The target is an NAD-dependent epimerase/dehydratase domain-containing protein, with this sequence: MKKTLFVFGFGYSARALAAELPGDFTVIGTSREAGPDVIQWPGGDISHALSQATHLLISAGPDGDGDPVLRQVRDEISALAPQLEWVGYLSTTGVYGDHQGGWVDEDTPLMPSTRRGKLRVQAEADWQALAAEAGLPLHIFRLAGIYGPGRGPFSKVRKGTARRIIKKDQVFSRIHVADIAQVLAASITQPNPGGIYNLCDDNAAPPEDVLAYAAELLGLPVPPAIDFETAEMTPMARSFYAESKRVRNDRIKDELGVKLRFPTYQDGLKALLKAEG

The starting design is a 92-residue minibinder: MKYYFDEDSLRFDNGLYVDFKDKTFTVNGEEMTLSEFLDYLKDQFSDFSDEFGLDDYLSELADLFYDIANSDFEDLYEDVEEFVELIEEFLA

Co-folded model of the target and the binder:
Amino acid sequence: MKKTLFVFGFGYSARALAAELPGDFTVIGTSREAGPDVIQWPGGDISHALSQATHLLISAGPDGDGDPVLRQVRDEISALAPQLEWVGYLSTTGVYGDHQGGWVDEDTPLMPSTRRGKLRVQAEADWQALAAEAGLPLHIFRLAGIYGPGRGPFSKVRKGTARRIIKKDQVFSRIHVADIAQVLAASITQPNPGGIYNLCDDNAAPPEDVLAYAAELLGLPVPPAIDFETAEMTPMARSFYAESKRVRNDRIKDELGVKLRFPTYQDGLKALLKAEG
Amino acid sequence: MKYYFDEDSLRFDNGLYVDFKDKTFTVNGEEMTLSEFLDYLKDQFSDFSDEFGLDDYLSELADLFYDIANSDFEDLYEDVEEFVELIEEFLA
């Protein structure tokens, strides 16, 4: 029996999922740019490929005009609801807002403090409304900071441009992309419509500790410590420090049976370095 | 950041040049495609977690870029202002 996963935004996490799926899955994805393994979208014709979907992954994020997928193909997705076995929406733990380093779980009220977080809360609500209206088997996955091959602290540490910006009580939750793929694959195998899942590892940590460990692994000097209050930073860099929270991941373990491959950033960074040679 | 918008291009005072007709970016004298420019921006933040939706900002930047590049410029000043605001998030 053939299964088709259609992906809006065939990027980093979605490609990791595609590599984990059983051989009976056909994966078709979109990208804004034309390419040999994607359908260009917006702009290209996705009608035929989308009509074949049994599984749908939304990896495209919202913008100031809302969710780009719902804006353009809401009615088509609604019409597909009877054949869809699984719909996944990739969201962010930014929807919780700042908790001053405190703990959040999937039942925590959504109180975003950033534009990105506010847009994601609205996008989650819009997808949930469509799911209620059309009967979509929607699952929401709130990803913590993503790292993995090609995404992590090693580049700046090797270049000598990394800085350990110290802000009191600042922590980040993070997740290795392979564990994102594991969780999504587990959910596809064990659908739970209406499910909401935090995706993070077991060890929320200060960003300066992650950088220091990366330098230790590379045998390079630990990056200089700079006080947050005096650091020169672009608005984007400063925005990473707008929120501090520790994200619980019990639900993926209890409901999906996930055992993280990289439960800590130390495990994940060691594996990244080994894979690079 | 100060910028100058000509019908087909943006020039920033930090040296960034965006050519909407040829669909190129010039950074420090080096010409890039949109994909290469997005990678360049992402690399500036490679030591940060992606929790705050860096990819969402890059996706929005790409959308605005294509909207500006593929449209009649007469109605585009709001899109250009929004594009500049996003550039400033990364480079200001």

All structures here are predicted, and every verdict on binding is computed from them rather than measured.

The binder meets the target with three helices and the loop joining the first two. Its Phe45, Phe48 and Phe90 cover a hydrophobic patch formed by the target's Met236, Ala237, Phe240 and Tyr241. Its acidic residues pair with the target's Arg32, Arg115, Arg120, Arg151, Lys156, Lys159 and Lys245. Each candidate is built on the current lead, initially this design, and compared with it.

## Positions 60 and 82

The predicted outcome of changing glutamate 60 to proline and glutamate 82 to aspartate is a loss of engagement. Glu60, in helix 2, forms a salt bridge with the target's Arg115, whereas proline only grazes the target's Asp63. Proline also lacks the amide hydrogen a helix uses. Position 82 makes no lasting contact either way, so I suspect the proline, though it is not tested alone. Both changes are dropped.

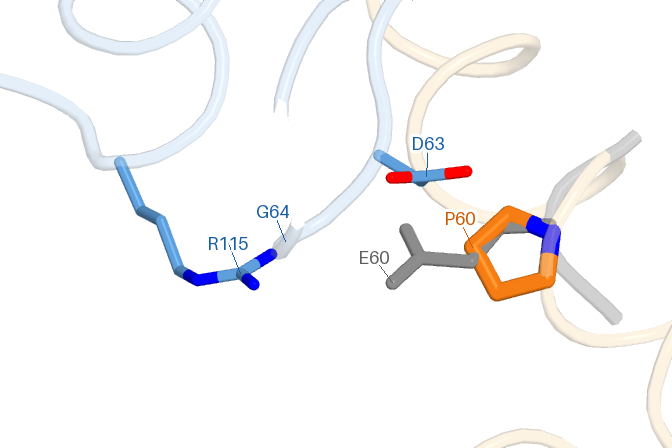
Glutamate 60 to proline, with the old side chain gray, the new one orange, and the target's Asp63, Gly64 and Arg115 blue. In every panel, a dashed line is a polar contact in that particular model; the text follows the consensus of the predictions, so the two can differ.

## Position 42

When you change lysine 42 to arginine, predicted affinity rises. Both side chains put a positive charge from helix 1 near the target's Arg151, but arginine also packs against it. Flat guanidinium groups can stack despite their like charge, which may explain the gain. The binder's Tyr66 also settles against the target's Arg32. This candidate becomes the current lead.

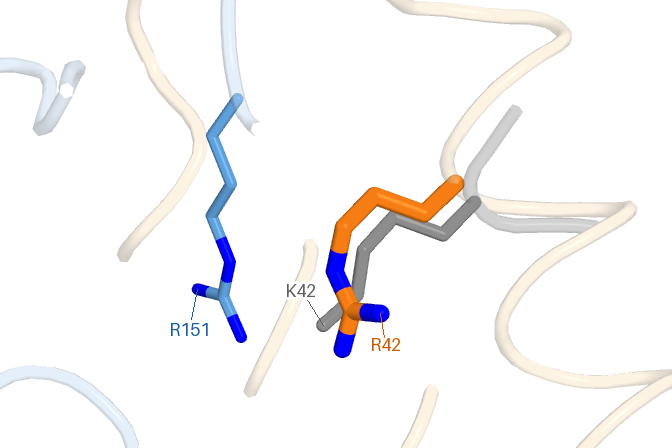
Lysine 42 to arginine, beside the target's Arg151.

## Positions 89 and 91

With glutamate 89 changed to glycine and leucine 91 to isoleucine, modelled binding drops. Glu89, in helix 3, makes a backbone hydrogen bond with the target's Met236; glycine bonds to the target's Thr234 instead. Position 91 loses its faint touch on Thr234. Glycine may loosen the end of the helix, but the two effects cannot be separated. Neither change is kept.

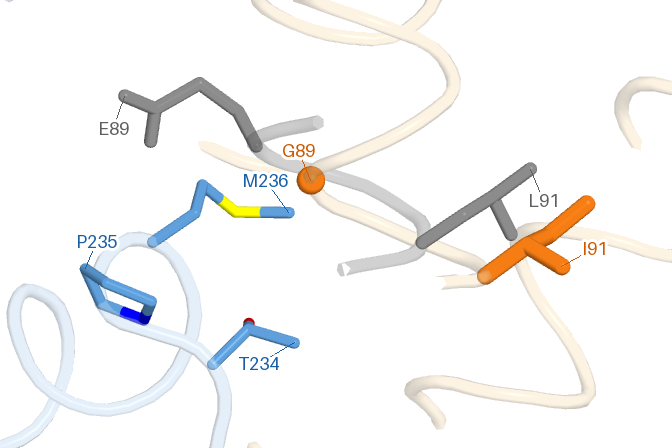
Glutamate 89 to glycine and leucine 91 to isoleucine, near the target's Thr234, Pro235 and Met236.

## Positions 51 and 89

Relative to the current lead, changing glutamate 51 to aspartate and glutamate 89 to phenylalanine strengthens the predicted association. In the loop, Glu51 pairs with the target's Arg151. The shorter aspartate instead hydrogen-bonds to the target's Thr92 and Thr93, rests on Ala144 and pairs with Lys245. Phe89 keeps the backbone bond to the target's Met236 and adds packing on Pro235 and Met236, nonpolar surfaces that suit a ring. Either change could be responsible, and both are carried forward.

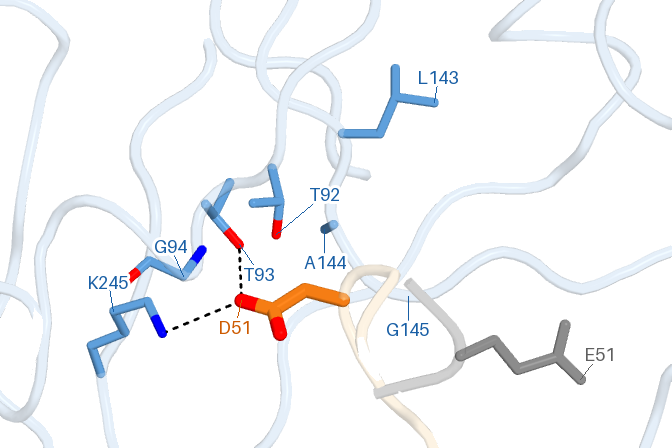
Glutamate 51 to aspartate near the target's Thr92, Thr93, Ala144 and Lys245, with the old binder laid onto the new pose.

## Positions 50 and 52

Changing aspartate 50 to serine and phenylalanine 52 to glutamate makes little difference to predicted engagement. Serine rests on the target's Phe240 just as aspartate does. Phe52, at the start of helix 2, only brushes the target's Thr92 in this pose, so there is probably little to lose. Glutamate gains a backbone hydrogen bond to the target's Arg116 but sits near the like-charged Glu243. The current lead stays.

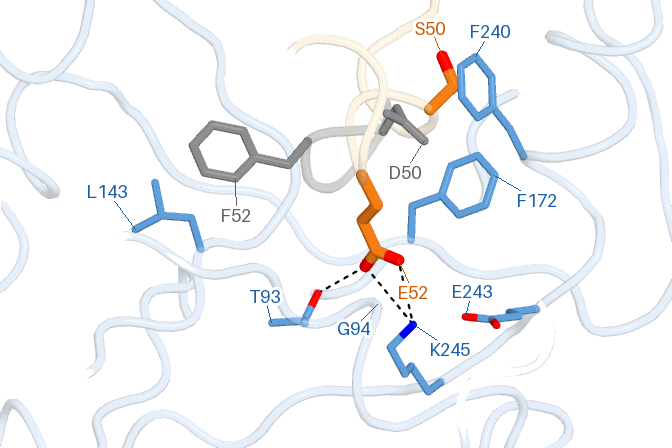
Aspartate 50 to serine and phenylalanine 52 to glutamate, near the target's Phe240, Glu243 and Lys245.

## Positions 48 and 49

When you change both phenylalanine 48 and serine 49 to glycine, predicted affinity falls sharply. Phe48 packs against the target's Ala237, Phe240 and Tyr241, and Ser49 against its Phe172; the glycines merely skim its Arg174. The binder's Asp51 also loses contacts with the target's Thr92, Ala144 and Lys245. Adjacent glycines may leave the loop too flexible to hold its place. The pair is discarded.

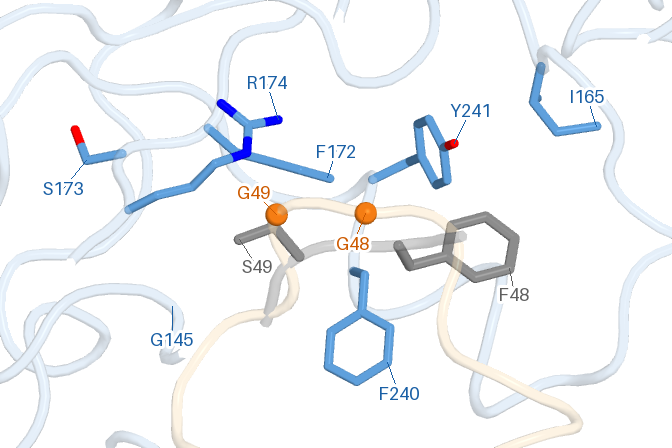
Phenylalanine 48 and serine 49 to glycine, near the target's Phe172, Arg174, Phe240 and Tyr241.

## Position 52

With phenylalanine 52 changed to glutamate on its own, modelled binding holds roughly steady. Glutamate lies against the target's Thr92, Leu143 and Ile146, making more contact than the ring did, but bringing a charge into largely nonpolar surroundings. The binder's Ser49 gains a hydrogen bond to the target's Arg174, while its Asp51 loses the salt bridge to Lys245. These effects may cancel, and Phe52 stays.

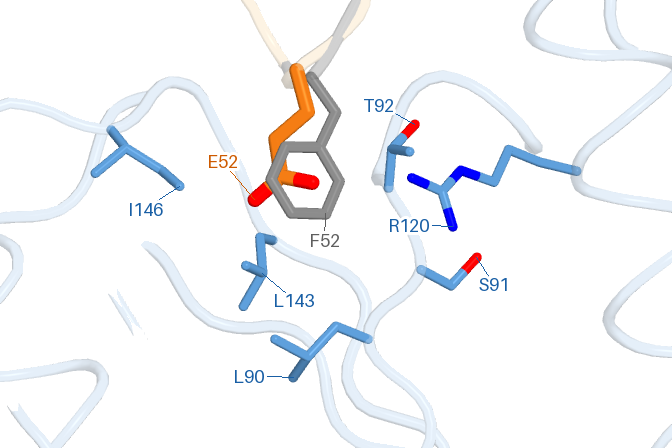
Phenylalanine 52 to glutamate, near the target's Thr92, Leu143 and Ile146.

## Positions 45 and 48

Changing phenylalanine 45 to serine and phenylalanine 48 to leucine weakens the predicted association. Both rings cover the target's Ala237 and Phe240. Serine keeps contact with the target's Met236 and makes a backbone bond to Ala237, while leucine shifts toward Phe172 and Pro207. Neither reaches Phe240, and uncovering that patch plausibly costs more than the new contacts repay. Neither is adopted.

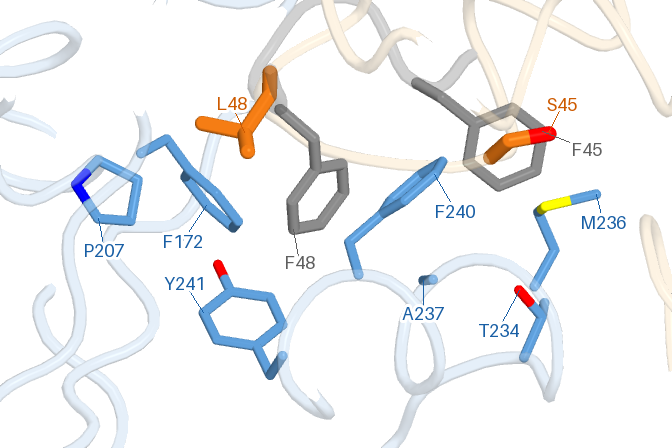
Phenylalanine 45 to serine and phenylalanine 48 to leucine, near the target's Phe172, Pro207, Met236, Ala237 and Phe240.

## Position 89

The computed outcome of changing phenylalanine 89 to glutamine is a loss of engagement. The backbone bond to the target's Met236 survives, but the packing on Pro235 and Met236 goes. Since this change is made alone, it suggests that the ring contributes in this design. Phe89 stays.

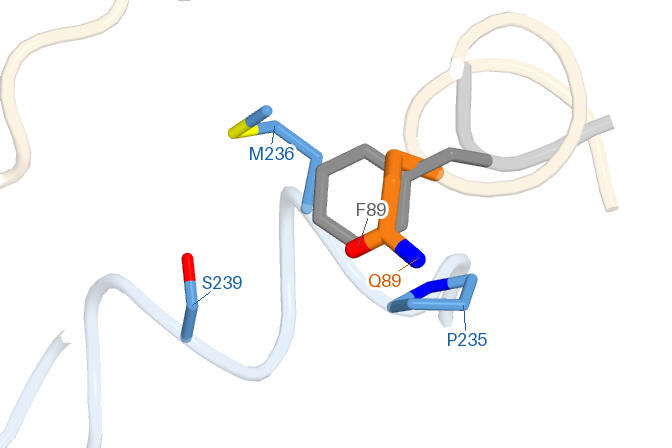
Phenylalanine 89 to glutamine, beside the target's Pro235, Met236 and Ser239.

## Positions 43 and 48

When you change aspartate 43 to glutamate and phenylalanine 48 to glycine, predicted affinity rises. Glu43, in helix 1, keeps the hydrogen bond to the target's Ser155 and the salt bridge to Lys159, and its longer chain also lies against Lys156. Glycine gives up the ring's packing, yet the neighbours rearrange: the binder's Gln44 engages the target's Thr234, and its Asp47 trades the target's Lys156 for Pro207.

Gly48 also featured in the sharp loss earlier, but here Ser49 remains. A single glycine may let the loop resettle, or Glu43 may outweigh the missing ring. This candidate becomes the current lead.

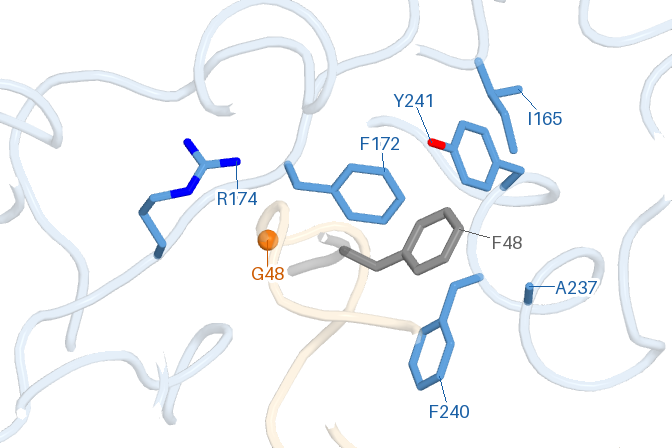
Phenylalanine 48 to glycine, near the target's Phe172, Arg174, Phe240 and Tyr241.

## Positions 89 and 90

With phenylalanine 89 changed to glutamine and phenylalanine 90 to methionine, modelled binding drops steeply. Both new side chains still touch the target's Met236, but the contact with Pro235 is gone. The binder's Gln44 and Asp47 also let go of the target's Thr234 and Pro207. Replacing both rings with flexible chains may unsettle the seating beyond helix 3. The current lead stays.

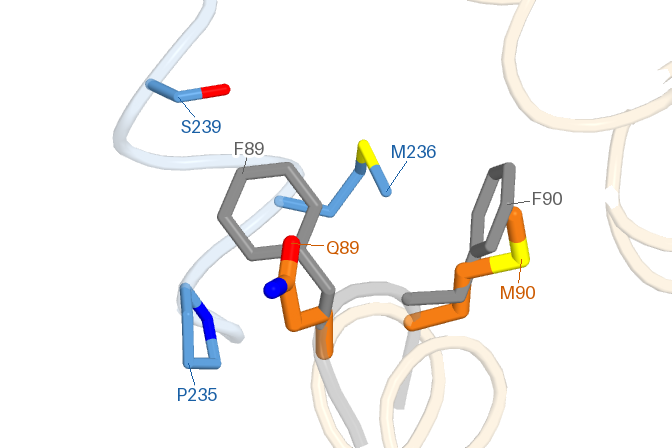
Phenylalanine 89 to glutamine and phenylalanine 90 to methionine, beside the target's Pro235 and Met236.

## Positions 66 and 89

Changing tyrosine 66 to phenylalanine and phenylalanine 89 to glutamine leaves the predicted association about the same. In helix 2, Phe66 still packs on the target's Arg32 and Glu33, but lacks the hydroxyl that bonds to Glu33. Gln89 loses the target's Pro235 yet packs on Met236, which it did not do when tried alone. That may explain why it is tolerated here, though Phe66 could be compensating. The contrast with the previous candidate suggests that Phe90 matters. Neither change is kept.

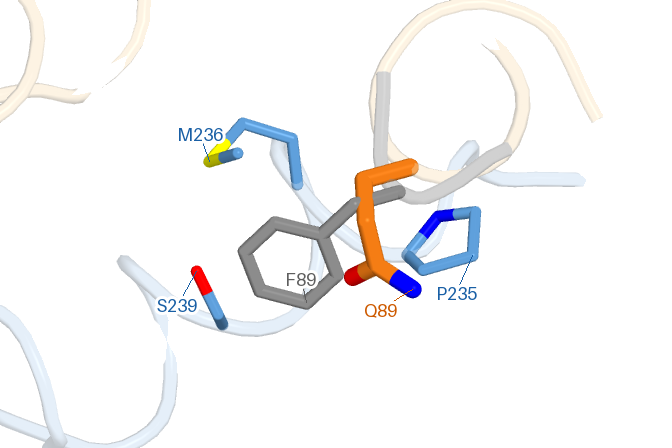
Phenylalanine 89 to glutamine, with the target's Pro235, Met236 and Ser239.

## Positions 51 and 52

The predicted outcome of changing aspartate 51 to arginine and phenylalanine 52 to methionine is a large loss. Arginine lies on the target's Phe172 and Phe240 but gives up aspartate's hydrogen bond to Thr92. In the current lead, Phe52 nestles among the target's Leu90, Thr92, Leu143 and Ile146; methionine loses Ile146 and a backbone bond to Thr92. Losing this anchoring probably matters, though neither change can be blamed alone. Both are dropped.

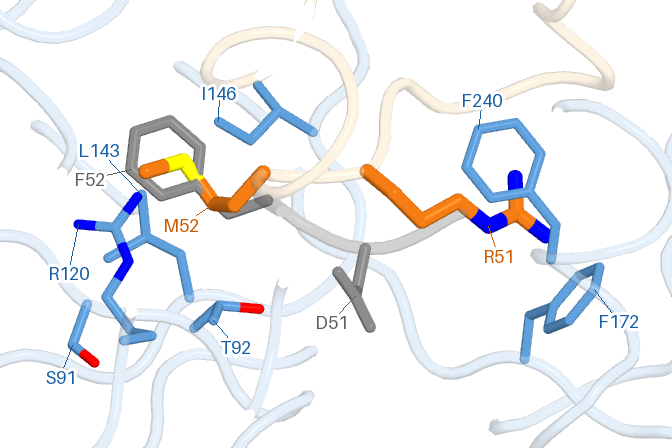
Aspartate 51 to arginine and phenylalanine 52 to methionine, near the target's Thr92, Leu143, Ile146, Phe172 and Phe240.

## Positions 42 and 51

When you change arginine 42 to glutamine and aspartate 51 to serine, predicted affinity falls sharply. In the current lead, these residues pack on the target's Arg151 and hydrogen-bond to its Thr92, respectively. The candidate cannot be placed reliably on the target, so there are no new contacts to explain the loss. It is set aside.

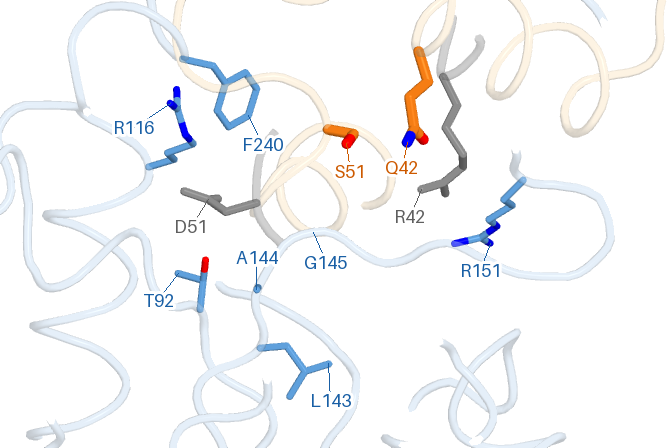
Arginine 42 to glutamine and aspartate 51 to serine, laid onto the earlier design's pose near the target's Thr92, Arg151 and Phe240.

## Position 48

With glycine 48 changed to glutamine, modelled binding drops. Glutamine reaches the target's Phe240, and the binder's Asp47 regains its salt bridge to the target's Lys156. However, the binder's Glu43 no longer packs on Lys156, and its Gln44 leaves the target's Thr234. A side chain here seems to undo the rearrangement that came with Glu43 and Gly48. Glycine stays.

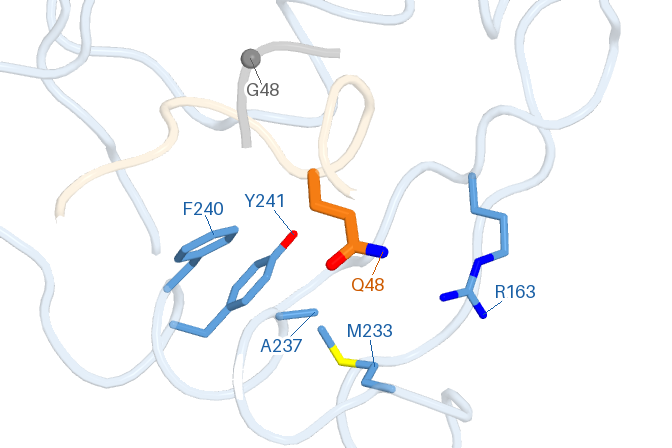
Glycine 48 to glutamine near the target's Ala237, Phe240 and Tyr241, with the old binder laid onto the new pose.

## What the target wants

The best design carries Arg42, Glu43, Gly48, Asp51 and Phe89. It is predicted to bind far better than the start, with a confidently modelled interface. Its sequence is: MKYYFDEDSLRFDNGLYVDFKDKTFTVNGEEMTLSEFLDYLREQFSDGSDDFGLDDYLSELADLFYDIANSDFEDLYEDVEEFVELIEFFLA

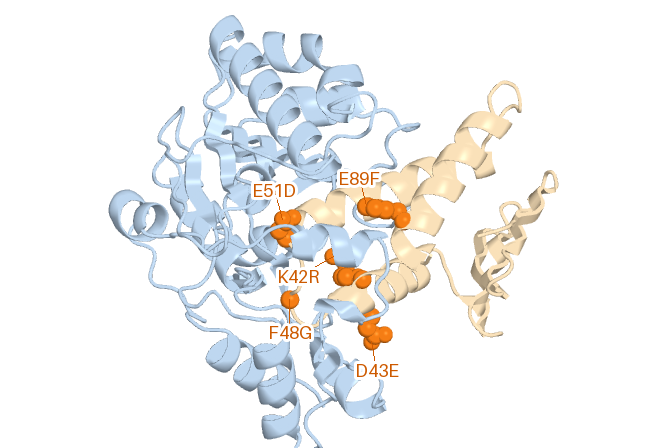
The final complex, with the target pale blue, the binder pale orange and the side chains that differ from the start as orange spheres.

The predictions favor aromatic cover for the target's Pro235 to Phe240 stretch, supplied by the binder's Phe45, Phe89 and Phe90, although glutamine at 89 is tolerated in one setting. In the loop, they favor Gly48 alongside Glu43, with Ser49 retained and a short aspartate at 51 bonding to the target's Thr92. The binder's Phe52 fills a hydrophobic site by the target's Leu143 and Ile146, though glutamate did about as well in an earlier pose.

Around this core, the favored design sets Arg42 against the target's Arg151. Its acids at 43, 55, 56, 60, 63 and 67 meet the target's Lys159, Arg151, Arg120, Arg115 and Arg32, though none of these pairings is tested in isolation.

The predictions argue against glutamine at 48, adjacent glycines in the loop, and replacing both rings on helix 3. Proline at 60, glycine at 89, serine at 45, and arginine or serine at 51 also appear only in losing candidates, but always with a second change, so those warnings are less certain.